Scientist: The target is a Knr4/Smi1-like domain-containing protein from Bacteroidota.

Target sequence: MNLLSQHLQFITKKSDHETLNKRFQTRYSYLPDDYLAFLKTYSLLTNQSDTTWFNSIADFNETNDENDFKWNEFEIQSLDAFDGDVEIEQEVKNFWNKHIPIILSVKKGYSYFAINVSEENFGKIYYGDEPEFEEAVLVSNSFTSFIEAIQNKSLKKEYLDLF

Starting binder: MLKKLIFALRMKLNKSEYAIIYEEFMKELAKLALQFFRKAKNGELSDEELEEIKEIIDELYELKNDENTLEKYKDFIQYRIDILEEIAYGQ

A model of the two together, with the target as the first chain:
């Protein structure tokens, strides 16, 4: 984790001991332990240009007023685009019920990395981007492996360039 | 609404005004691109919608080349142009 700030020159701020609220935990009852430990470490983690950032506990709790870009912004955009189409809305909700967006980016279009919390794919990291956010692809088998791959630059160039 | 946002971004704005309008422009364009992409994927894109996409592409090239457009935004505008061109021309 320290290598993210050194290697990628991320701007960081240590956690203030906030915990995930009941609203978030009702939707996402179980998180991978490695990701949860990470969430408790930082209250701010963003790249130098402030165009790619990790969602914090404050973002998930919606107690961070500094940005109109919500932790679930891409779910909101997808639902808004298909307002009144119940079948598409349900597809979107089903996807995001299983995927917690852990990193958002506006550096090169809208994109994200998410951690899957379904029983079958628990802890796997996925990438998605505009135009259709829910067409995600597997990037890593765990949060720890994902962070190591960023540090070792073993991810695809397109992903590394977001940082 | 998108045309109004593009028109506003071509006016001489201070950095604060530009950033607010740019964010709204980016969100609105993302919404339209998603809607058009889904229709194209399903074979539901009408001839009128295809012409609308082409008109938007032209307006985005004008915005990208506009004297008031800051250099740091040009790559993102081009990224959105590339998405729309794939929808309109890359079938």

All structures and changes in binding described here are predicted, not measured.

The first candidate is F76Y. What happens?

Colleague: Binder Phe76, in helix 4, only grazes target Val106. Predicted binding is essentially unchanged. Tyrosine just brushes target Lys107 and Lys108, and the starting design remains our reference.

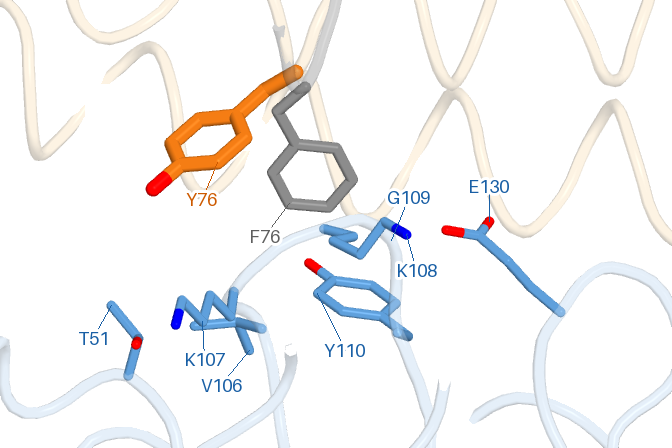
F76Y, with the old side chain gray, the new one orange, and target residues, including Val106, Lys107 and Lys108, blue. Each close-up shows one of several predicted models, with close polar atoms joined by dashes; only those that persist from model to model count as bonds in the text.

Scientist: What about K27R/F37L, in helix 2?

Colleague: Binder Lys27 contacts target Phe69, Glu73 and Tyr110, while Phe37 rests against target Pro131 and Glu132. The predicted effect is neutral. Arginine retains only the Glu73 salt bridge, and leucine covers the same residues as phenylalanine.

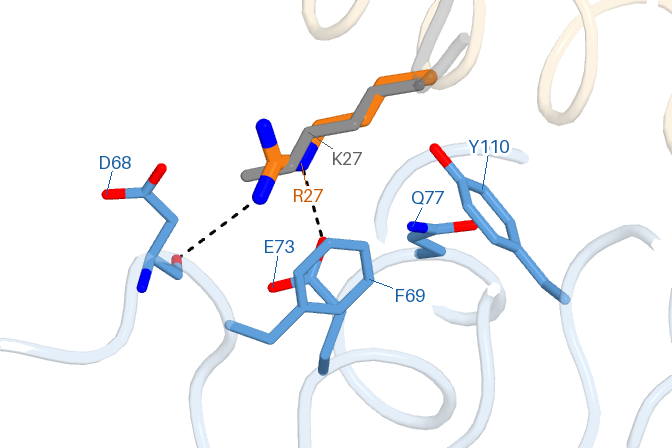
K27R near target Phe69, Glu73 and Tyr110.

Scientist: And I83H?

Colleague: Binder Ile83, in helix 4, lies against target Glu130 and Pro131. Predicted affinity decreases sharply. Histidine loses the proline contact, suggesting that a polar ring suits this spot poorly.

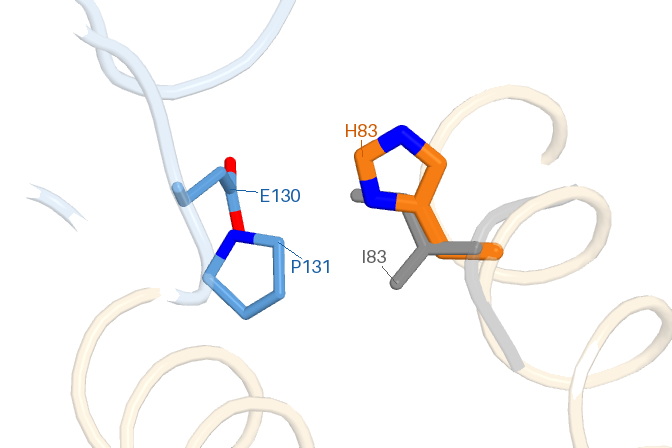
I83H beside target Glu130 and Pro131.

Scientist: How does R80E/I83F fare?

Colleague: Besides replacing Ile83, it removes binder Arg80, which forms a salt bridge with target Glu130. Predicted binding is greatly reduced. Glu80 puts a negative charge beside Glu130, and Phe83 touches only target Pro131. Repulsion is a plausible cause, though either change could contribute.

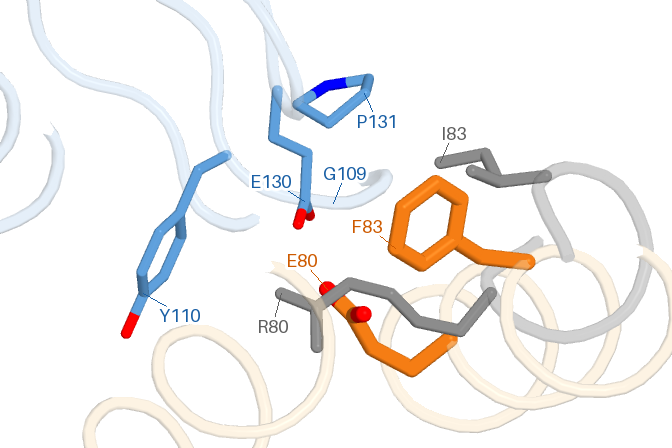
R80E/I83F with target Glu130 and Pro131.

Scientist: What does M26L/R38H do?

Colleague: In helix 2, binder Met26 skims target Tyr110, while Arg38 lies against target Phe82 and Ile88 and pairs with Glu91 and Glu132. This candidate is predicted to bind more weakly. Leu26 stays marginal and His38 keeps only Phe82, so the lost contacts may matter, but neither change is isolated.

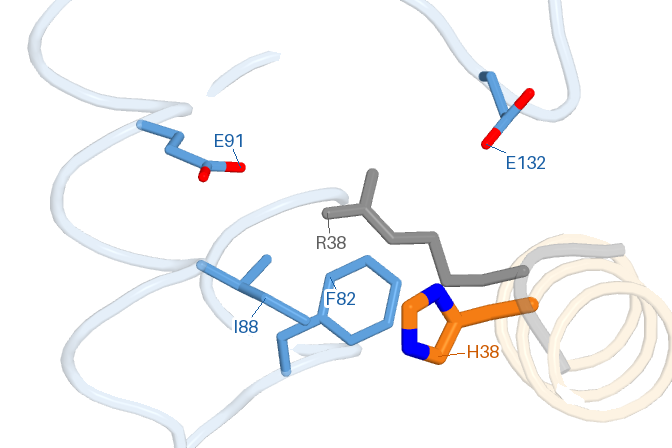
R38H among target Phe82, Ile88, Glu91 and Glu132.

Scientist: And L34M?

Colleague: Binder Leu34, in helix 2, sits among target Ser78, Ala81, Phe82, Pro131 and Glu132. Predicted binding is improved, making this the reference. Methionine gives up Glu132 but also reaches target Gln77 and Phe133, so its longer, flexible chain probably fits the pocket better. Meanwhile, binder Arg38 loses its salt bridge to Glu132.

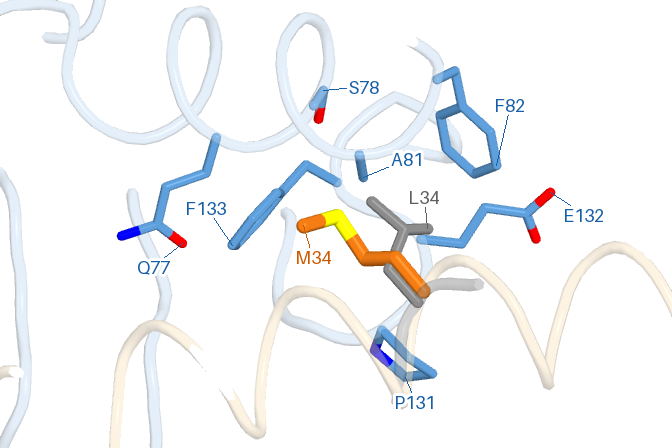
L34M surrounded by target Gln77, Phe82, Pro131 and Phe133.

Scientist: What follows from R38Q?

Colleague: Binder Arg38 now contacts target Phe82, Ile88 and Glu91. Predicted affinity holds about level, so the reference stands. Glutamine preserves the packing without the Glu91 salt bridge, which therefore seems dispensable.

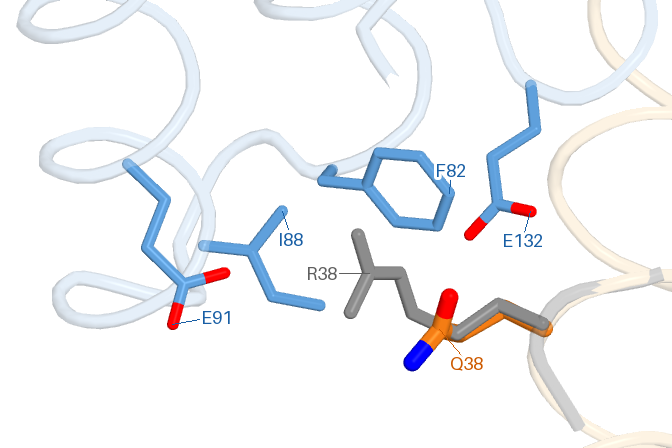
R38Q near target Phe82, Ile88 and Glu91.

Scientist: How about F37R/F76R?

Colleague: Binder Phe37 covers target Pro131 and Glu132, and Phe76 hardly reaches target Val106. The predicted effect is positive, and both changes enter the reference. Arg37 keeps the packing and adds a salt bridge to Glu132, which plausibly suits this acidic loop. Arg76 makes only glancing contacts, while binder Glu23 and Lys27 gain contacts with target Tyr110. Neither change can take sole credit.

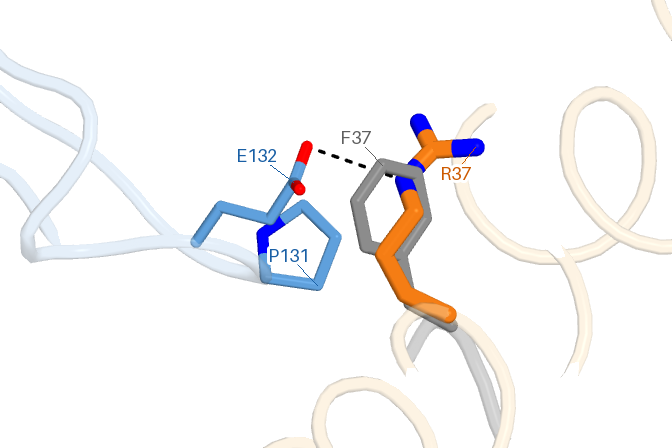
F37R beside target Pro131 and Glu132.

Scientist: What happens with R80Q?

Colleague: Binder Arg80 pairs with target Glu130, touches Gly109 and hydrogen-bonds to the Lys108 backbone. Predicted binding is about unchanged, and the reference keeps arginine. Glutamine hydrogen-bonds to Glu130 while binder Arg76 takes over the other contacts, perhaps compensating.

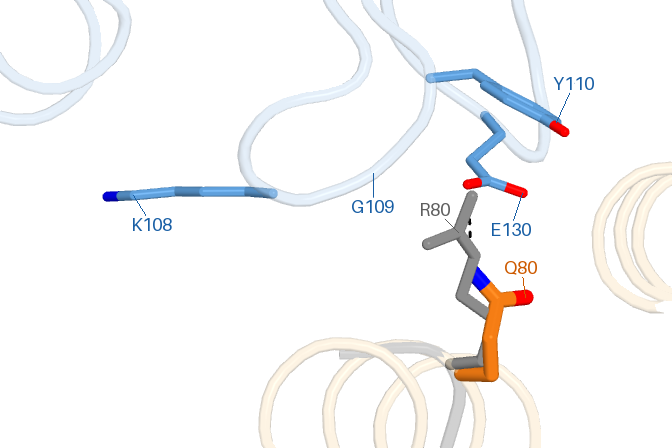
R80Q with target Lys108, Gly109 and Glu130.

Scientist: And M34K?

Colleague: Binder Met34 fills the pocket extending to target Gln77 and Phe133. Predicted affinity decreases. Lysine hydrogen-bonds to the backbone of target Pro131 but loses Gln77 and Phe133. Placing a charge in this largely nonpolar pocket is probably costly too.

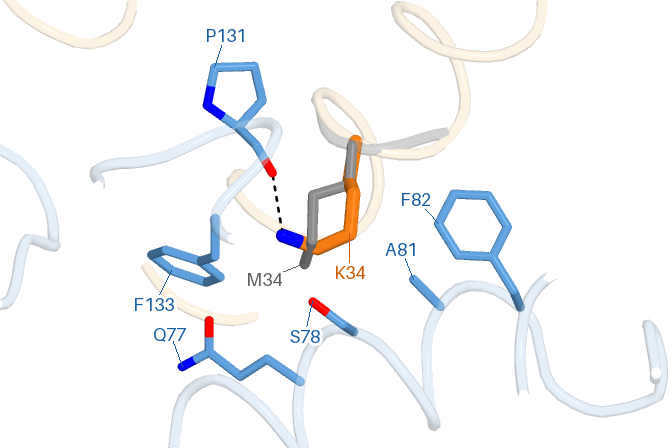
M34K among target Gln77, Phe82, Pro131 and Phe133.

Scientist: What does R80W give?

Colleague: It replaces the binder arginine linking target Lys108, Gly109 and Glu130. The candidate is predicted to bind far more weakly. Tryptophan cannot be placed reliably, so contacts offer no explanation, although its bulk may be hard to accommodate.

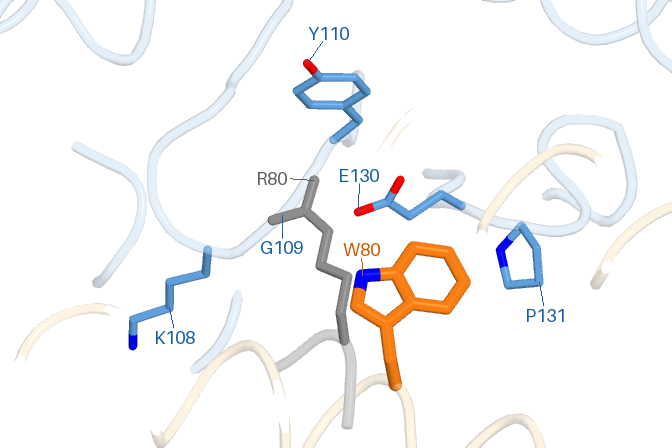
R80W near target Lys108, Gly109 and Glu130.

Scientist: What about R38H alone?

Colleague: Binder Arg38 still meets target Phe82, Ile88 and Glu91. The predicted effect is roughly neutral, leaving the reference as it is. Histidine keeps both Phe82 and Ile88 this time. The earlier setback may thus reflect M26L, or the different surroundings before Met34 and Arg37 arrived.

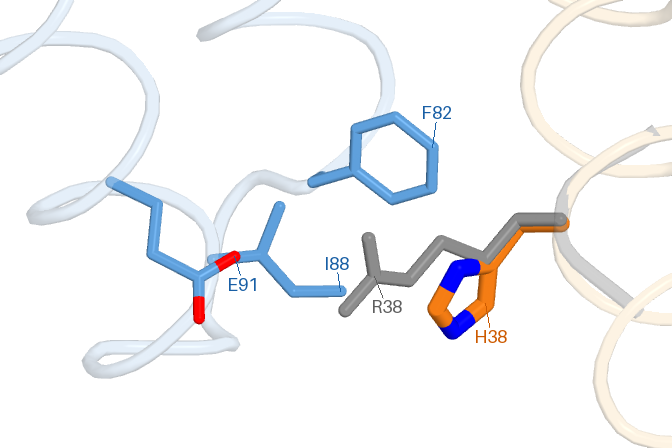
R38H beside target Phe82, Ile88 and Glu91.

Scientist: And R38P/R80K?

Colleague: These binder arginines contact the target's Phe82 patch and its Lys108 and Glu130 loops, respectively. Predicted binding is reduced. Proline makes no lasting contact, while lysine keeps the Glu130 salt bridge but loses Lys108 and Gly109. Proline may also distort helix 2, though the two effects cannot be separated.

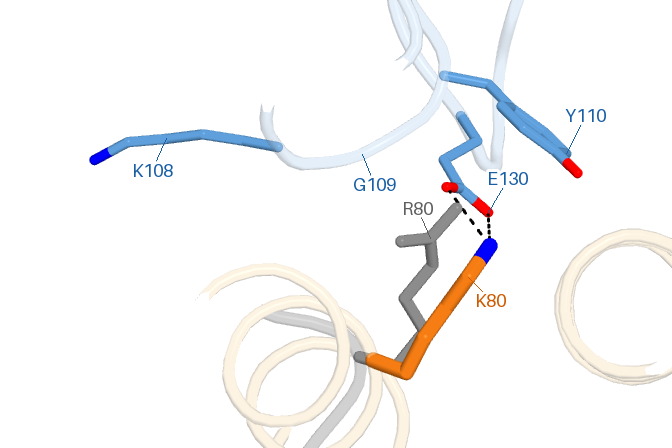
R80K with target Lys108, Gly109 and Glu130.

Scientist: How does M26F fare?

Colleague: In the current reference, binder Met26 leans on target Tyr110. Predicted affinity increases, and this becomes the reference. Phenylalanine touches the same tyrosine, perhaps with better packing between aromatic rings. Binder Glu23 also gains a backbone hydrogen bond with Tyr110, and binder Arg76 gains one to the backbone of target Val106.

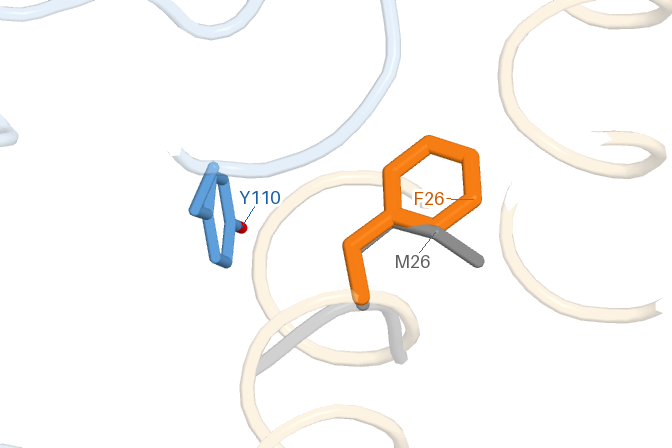
M26F beside target Tyr110.

Scientist: What about M34S/R37N?

Colleague: Binder Met34 occupies the pocket by target Phe82, and Arg37 pairs with target Glu132. The predicted effect is negative. Serine touches Phe82 and hydrogen-bonds to the target's Pro131 backbone, but most pocket packing disappears. Asparagine trades the salt bridge for a hydrogen bond. Either loss could be responsible.

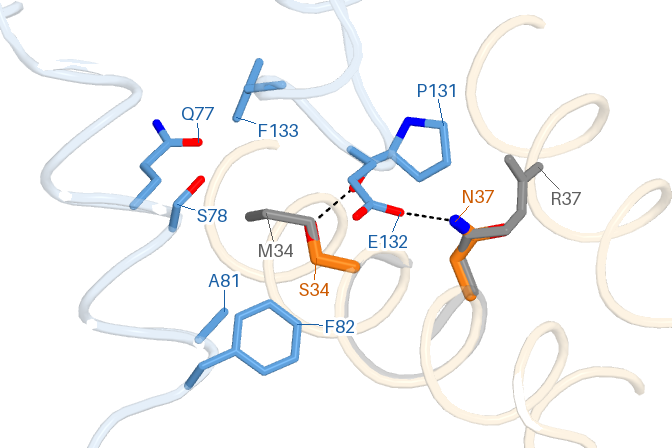
M34S/R37N among target Phe82, Pro131, Glu132 and Phe133.

Scientist: Which design comes out best overall?

Colleague: The one carrying M26F/L34M/F37R/F76R. It is predicted to bind much more tightly than the start, with a confidently modelled interface.

Final binder: MLKKLIFALRMKLNKSEYAIIYEEFFKELAKLAMQFRRKAKNGELSDEELEEIKEIIDELYELKNDENTLEKYKDRIQYRIDILEEIAYGQ

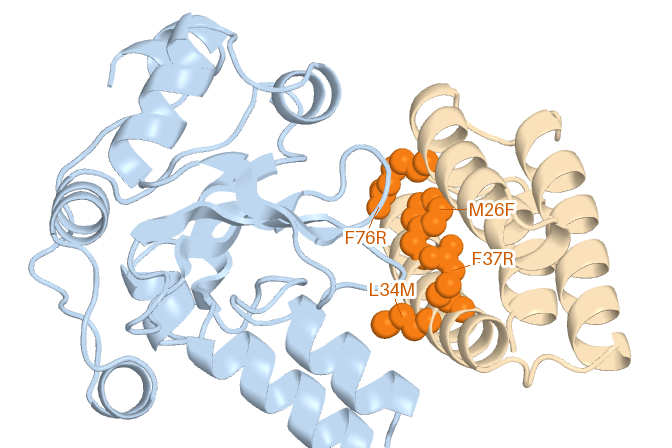
The final complex, with the target pale blue, the binder pale orange and the changed side chains as orange spheres.

Scientist: So what does this target want from a binder?

Colleague: The predictions favor an interface carried by binder helices 2 and 4. On helix 2, they favor a long, flexible, nonpolar side chain at position 34 and an aromatic ring at 26 against target Tyr110. Arginine at 37, facing target Glu132, is favored together with arginine at 76. Position 38 appears to need packing against target Phe82 and Ile88 more than charge.

On helix 4, they favor isoleucine at 83 against target Pro131, and a hydrogen-bond donor such as arginine or glutamine at 80 for target Glu130.

They disfavor lysine at 34, tryptophan at 80 and histidine at 83. Serine at 34, proline at 38 and glutamate at 80 also look worth avoiding, though that evidence comes only from paired changes.